Side-chain replacements in a nanobody against a YbgC/FadM thioesterase

The target is a YbgC/FadM family acyl-CoA thioesterase from Candidatus Ornithospirochaeta: MREFSYELRVYFSDTDAEGIVYHARYLDFAEHARTEMLRAIGYNQSQMKENGVIFVVKSMEIEYKKPAFLDDVLTVVTTAEEIKKFSAVFSQTIRRGEDEICLIRLKVASLSSDAKRIVPVPEHIAEVLK

The starting nanobody, numbered sequentially along its chain, is: QVQLVQSGGGLVQAGGSLRLSCAASVRLSSIDNMGWYRQAPGKQRELVADIFLNGVKAYADSGKGRFTISRDNAKNTVYLQMNRLKPEDTAVYYCHAKLLTPSGEQAWGQGTQVTVSS

Predicted starting complex, target first:
Amino acid sequence: MREFSYELRVYFSDTDAEGIVYHARYLDFAEHARTEMLRAIGYNQSQMKENGVIFVVKSMEIEYKKPAFLDDVLTVVTTAEEIKKFSAVFSQTIRRGEDEICLIRLKVASLSSDAKRIVPVPEHIAEVLK
Amino acid sequence: QVQLVQSGGGLVQAGGSLRLSCAASVRLSSIDNMGWYRQAPGKQRELVADIFLNGVKAYADSGKGRFTISRDNAKNTVYLQMNRLKPEDTAVYYCHAKLLTPSGEQAWGQGTQVTVSS
């Protein structure tokens, strides 16, 4: 499986009163990384929706290992752990250099754009992520 | 046509490092993605690393944790830093670019031999 990395900086608006990244912000960092990964491989999520496909998060596991701080530069490393006909499992590690900050594992379902039916993961996405 | 001129490579002992360079004849902002493939004798050409216009990087399993792709937009150049080289990294390395055009025109560098001795 290919490994994708996306770099970001922690901004003031990402931190709590103690200057530490608020725990929920890591979910946004991970989502932005997935969005930019799909964009990079030619699958803009807005265009996927127009073509009748959306991805919806079914479940997520998250482990907070170390805090991140204002002005830290973080890397979100994304791997498609498993790609099934109608779903996928992503593993995402948020790092600061060698430090593992946060570990995320999530399952997504591939749905019709109206979210009423399960549809196959587009084959081109499955191929590029391998 | 876009030209890709490679430099770097050569013979190195196992555990050593090499840095490959690839200069494009156009601005990197005109390129959708640029990176490296490799081909060992008797094997198919395989992806090593890619860097996309939006800054996303992709790495194949073979070089994961050892190889780092980067770019210098001012020099229109992409670099592959290869650390902790192994004999199985021995191959011809090809720079590749896909243009940011409707046709997605592709360009390949001339190839650079990397040989890792044990």

Every structure and binding outcome here comes from prediction, and nothing was measured.

What does A58M, in the nanobody's CDR2, do to the starting design? Predicted affinity increases. Ala58 touches the target's Phe4, and Met58 keeps that contact while also reaching the target's Arg2. The longer, flexible side chain probably covers more of the aromatic ring and the nonpolar stem of the arginine. This design becomes the running best.

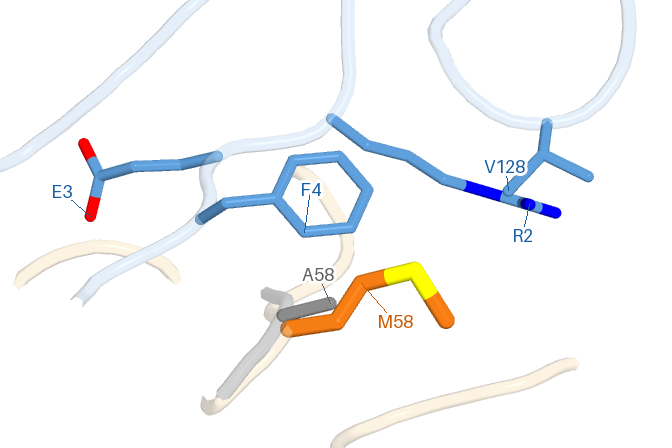
A58M is shown near the target's Arg2, Glu3, Phe4 and Val128, with the old side chain gray, the new one orange and target residues blue. Throughout, dashed lines are the polar contacts of just the one model drawn; a bond that most other predictions lack is treated as absent in the text.

How does V56S, also in CDR2, compare with the running best? Computed binding goes down sharply. Val56 nestles between the target's strand residue Phe4 and its helix residues Glu36, Met37 and Ala40. With serine, the nanobody has no reliable placement, suggesting that a small polar group cannot fill this largely nonpolar spot. Val56 stays.

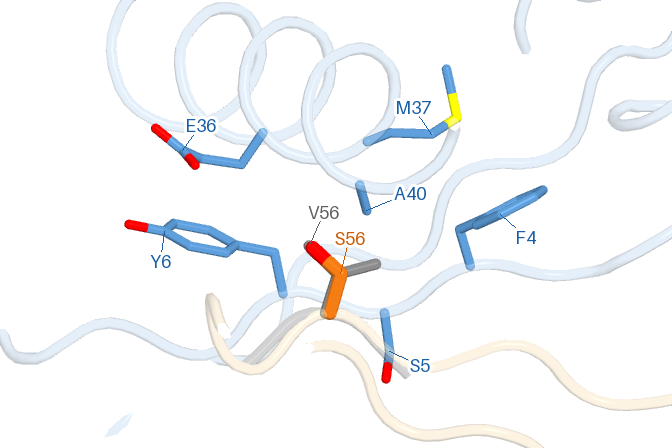
V56S, laid onto the earlier design's pose, is shown with the target's Phe4, Glu36, Met37 and Ala40.

What happens with V56N at the same position? The variant is a much poorer predicted binder, and its position on the target is uncertain. Asparagine is closer to valine in size, but its amide needs hydrogen-bond partners that the target's Phe4 and Met37 side chains are ill suited to supply. Both results point to a need for nonpolar packing, and valine is kept.

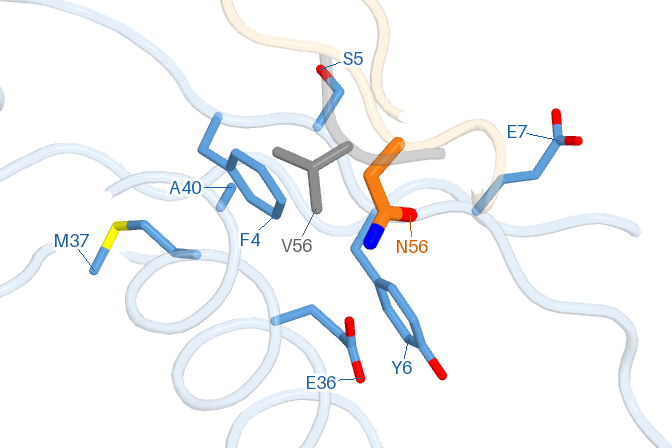
V56N is shown beside the target's Phe4, Glu36, Met37 and Ala40.

What is the effect of K57I, next along CDR2? Predicted binding is reduced. Lys57 forms a backbone-to-backbone hydrogen bond with the target's Ser5, and Ile57 does too, so the contacts do not explain the loss. Lysine may simply suit a solvent-facing position better than a hydrophobic side chain does. The running best keeps Lys57.

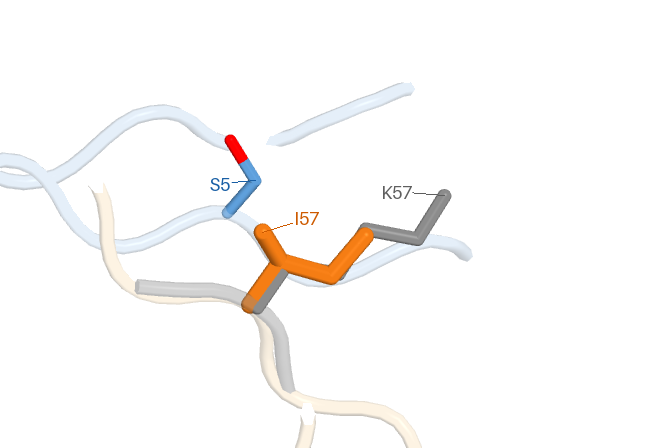
K57I is shown with the target's Ser5.

How do F52D and Y59R, both in CDR2, fare together? The pair is predicted to destabilize the complex severely. In the running best, Phe52 rests against the target's Ala40, and the backbone of Tyr59 hydrogen-bonds to that of the target's Glu3. The variant has no dependable pose. Putting a charge against a nonpolar alanine could be costly, but this step cannot separate the replacements, and neither is kept.

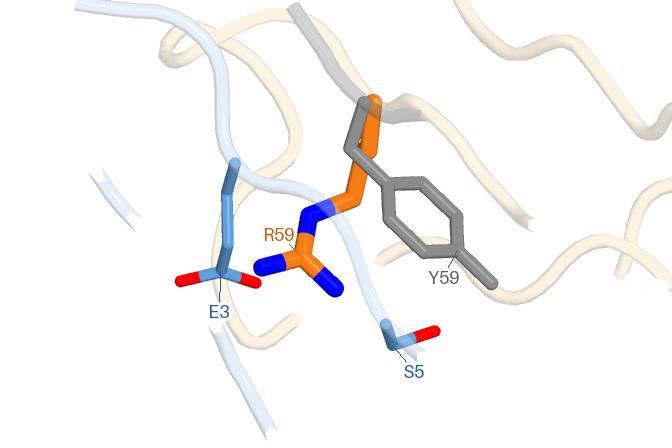
Y59R, laid onto the earlier design's pose, is shown with the target's Glu3 and Ser5.

What follows from T101N and Q106E, in CDR3? Predicted binding is essentially unchanged. Neither position makes a lasting contact with the target before or after, which probably explains why a new amide and an added negative charge matter so little. The running best stays as it is.

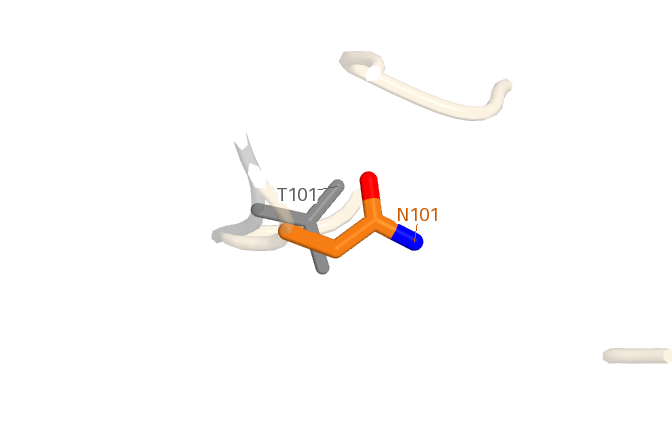
T101N is shown, with no target residue close enough to be drawn.

What comes of combining F52T with N54R in CDR2? Predicted affinity decreases greatly. Asn54 hydrogen-bonds to both the backbone and the side chain of the target's Glu36, while Phe52 covers the target's Ala40 on the same helix. With threonine and arginine, no trustworthy pose emerges. The loss of the ring, of the amide or of both could be responsible, and the pair is dropped.

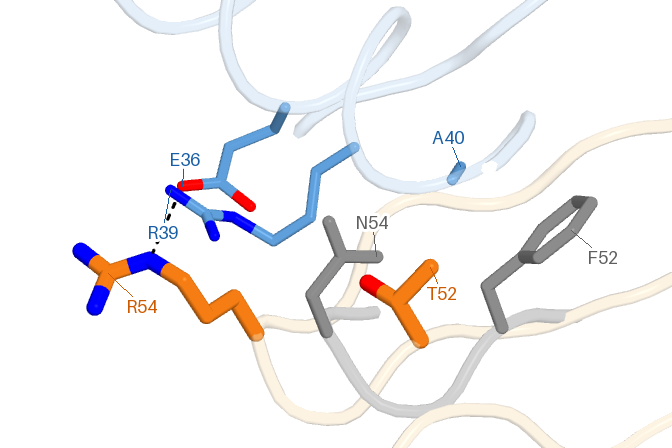
N54R and F52T are shown with the target's Glu36, Arg39 and Ala40.

How does the nanobody respond to F52L with Y59N? Computed binding goes down steeply. The prediction no longer settles on a pose, so neither the Phe52 contact with the target's Ala40 nor the Tyr59 bond to the target's Glu3 can be traced. Leucine remains hydrophobic and asparagine has the same backbone groups as tyrosine, but each gives up an aromatic ring. Their shares of the loss are unknown, and both are set aside.

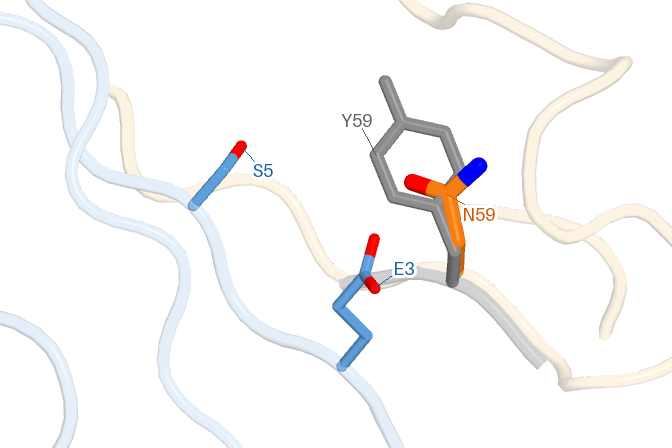
Y59N, laid onto the earlier design's pose, is shown with the target's Glu3 and Ser5.

What does N54R do on its own? It gives a far poorer predicted binder, with no convincing placement. Arginine could in principle form a salt bridge with the target's Glu36, but it is probably too long to reproduce the close hydrogen bonds of Asn54, and the target's positively charged Arg39 is nearby. This replacement alone is enough for a large loss, so Asn54 stays.

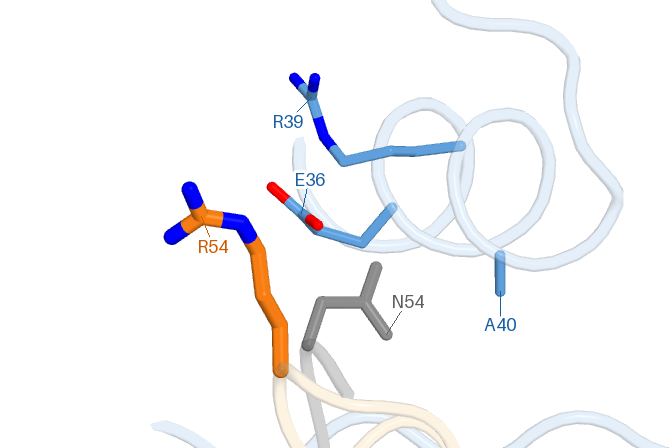
N54R is shown near the target's Glu36, Arg39 and Ala40.

How does M58Q compare with the running best? Predicted binding is greatly reduced. Met58 lies against the target's Arg2 and Phe4, whereas the glutamine variant cannot be placed with confidence. The side chains are similar in length, and even the small alanine supports a pose, so the likely problem is a polar amide against a nonpolar surface. Met58 is retained.

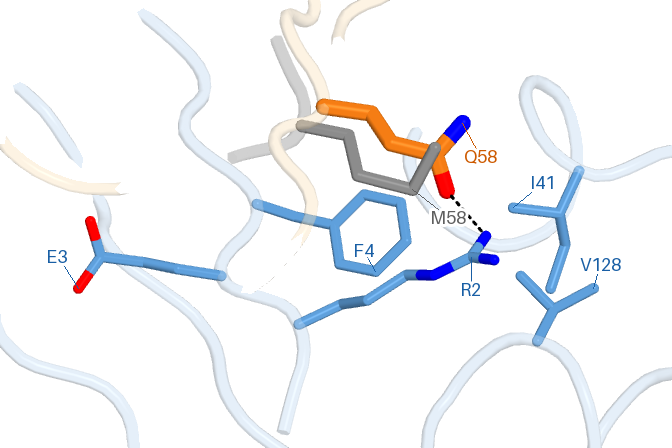
M58Q is shown with the target's Arg2, Glu3, Phe4, Ile41 and Val128.

What is the result of N54E? This replacement is predicted to destabilize the complex strongly, leaving the binding arrangement unresolved. The amide of Asn54 can donate hydrogen bonds to the target's Glu36. A charged glutamate side chain cannot, and it may also repel that residue. With both charges faring badly, size and hydrogen-bond geometry seem to matter here, and asparagine remains.

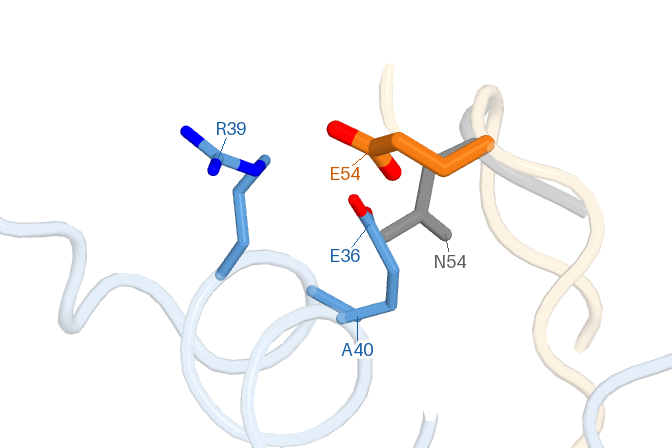
N54E is shown near the target's Glu36, Arg39 and Ala40.

What happens when N33H in CDR1 accompanies L100N in CDR3? The design is a better predicted binder. Neither position touches the target consistently, with the old side chains or the new, so direct contacts do not account for the gain. An effect on the nanobody's own loop conformations is possible, and neither replacement can be credited separately. Both join Met58 in the new running best.

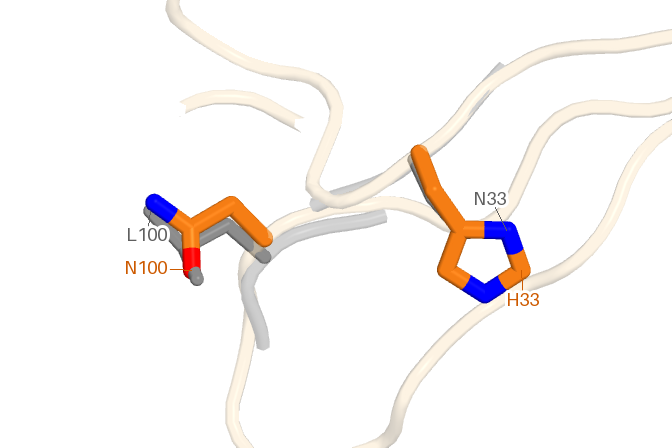
N33H and L100N are shown, with no target residue close enough to be drawn.

How does F52L fare as a single replacement in this design? Predicted affinity decreases sharply. Phe52 sits on the target's Ala40, and with leucine there is no reliable pose. Here the loss belongs to position 52 alone. Hydrophobicity is apparently not enough, and the broad, flat ring may cover the helix in a way that none of the smaller side chains tried can. Phe52 stays.

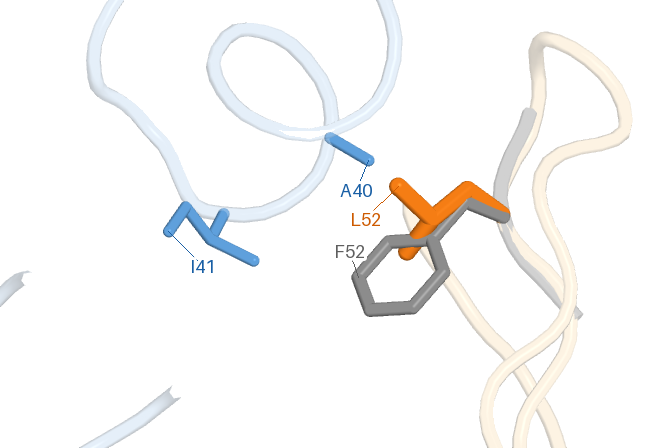
F52L, laid onto the earlier design's pose, is shown with the target's Ala40 and Ile41.

What does N54Q do to the running best? Computed binding goes down by a wide margin. Gln54 leans on the target's Arg39 instead of hydrogen-bonding to its Glu36, and the nanobody's Val56 loses contact with the target's Met37. The amide is the same, but an extra methylene seems to carry it past its partner and disturb the neighboring packing. Asn54 is kept.

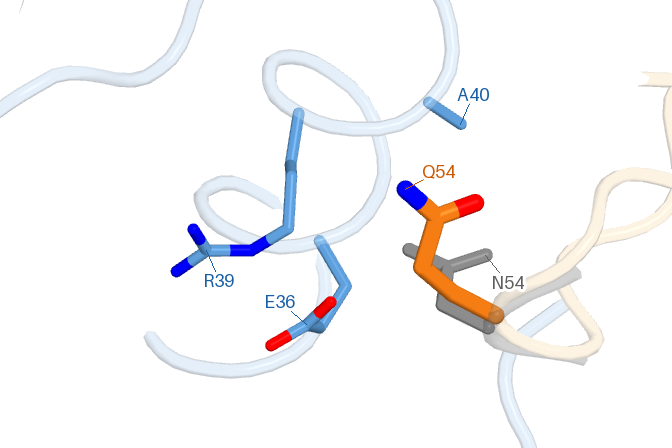
N54Q is shown with the target's Glu36, Arg39 and Ala40.

What is the outcome of N54H together with M58N? Predicted binding is much reduced, and no pose is well supported. A bulkier ring replaces the amide that bonds to the target's Glu36, and a short polar group replaces the methionine lying on the target's Arg2 and Phe4. Earlier steps make either a plausible cause, but neither replacement is tested alone. Both are discarded.

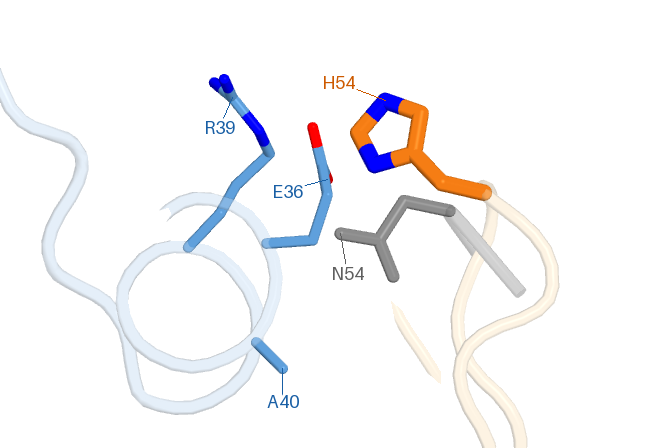
N54H is shown near the target's Glu36, Arg39 and Ala40.

The best design overall carries A58M, N33H and L100N. It is a far better predicted binder than the starting nanobody, although its modelled interface is only moderately confident.

Its sequence is: QVQLVQSGGGLVQAGGSLRLSCAASVRLSSIDHMGWYRQAPGKQRELVADIFLNGVKMYADSGKGRFTISRDNAKNTVYLQMNRLKPEDTAVYYCHAKLNTPSGEQAWGQGTQVTVSS

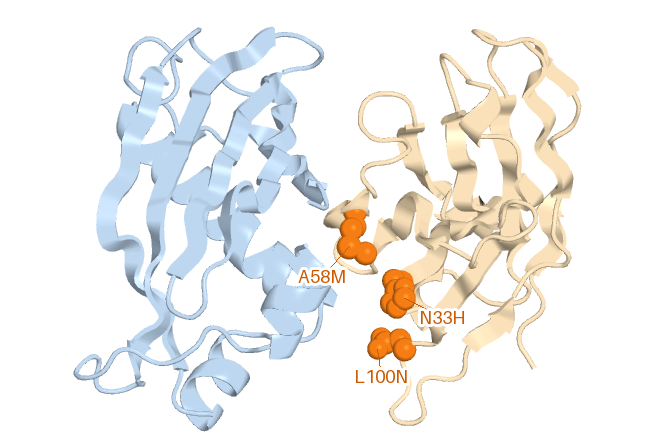
The whole final complex is shown with the target pale blue, the nanobody pale orange and the side chains that differ from the start as orange spheres.

For this target, the predictions favor a binder whose CDR2 lies along the target's N-terminal strand and against the neighboring helix. The backbones of the nanobody's Lys57 and Tyr59 pair with the target's Ser5 and Glu3. In the framework, Asp61 touches the target's Met1 and hydrogen-bonds to its backbone, while Lys64 rests against the target's Glu3, though neither position was varied.

Among the side chains tried, the predictions favor aromatic Phe52 over the target's Ala40, the short neutral amide of Asn54 at its Glu36, compact nonpolar Val56 between its strand and helix, and long nonpolar Met58 across its Arg2 and Phe4. His33 and Asn100 are favored as a pair, for reasons the contacts leave open. The predictions argue against polar side chains at nanobody positions 56 and 58, longer or charged ones at 54, isoleucine at 57, and giving up the ring at 52.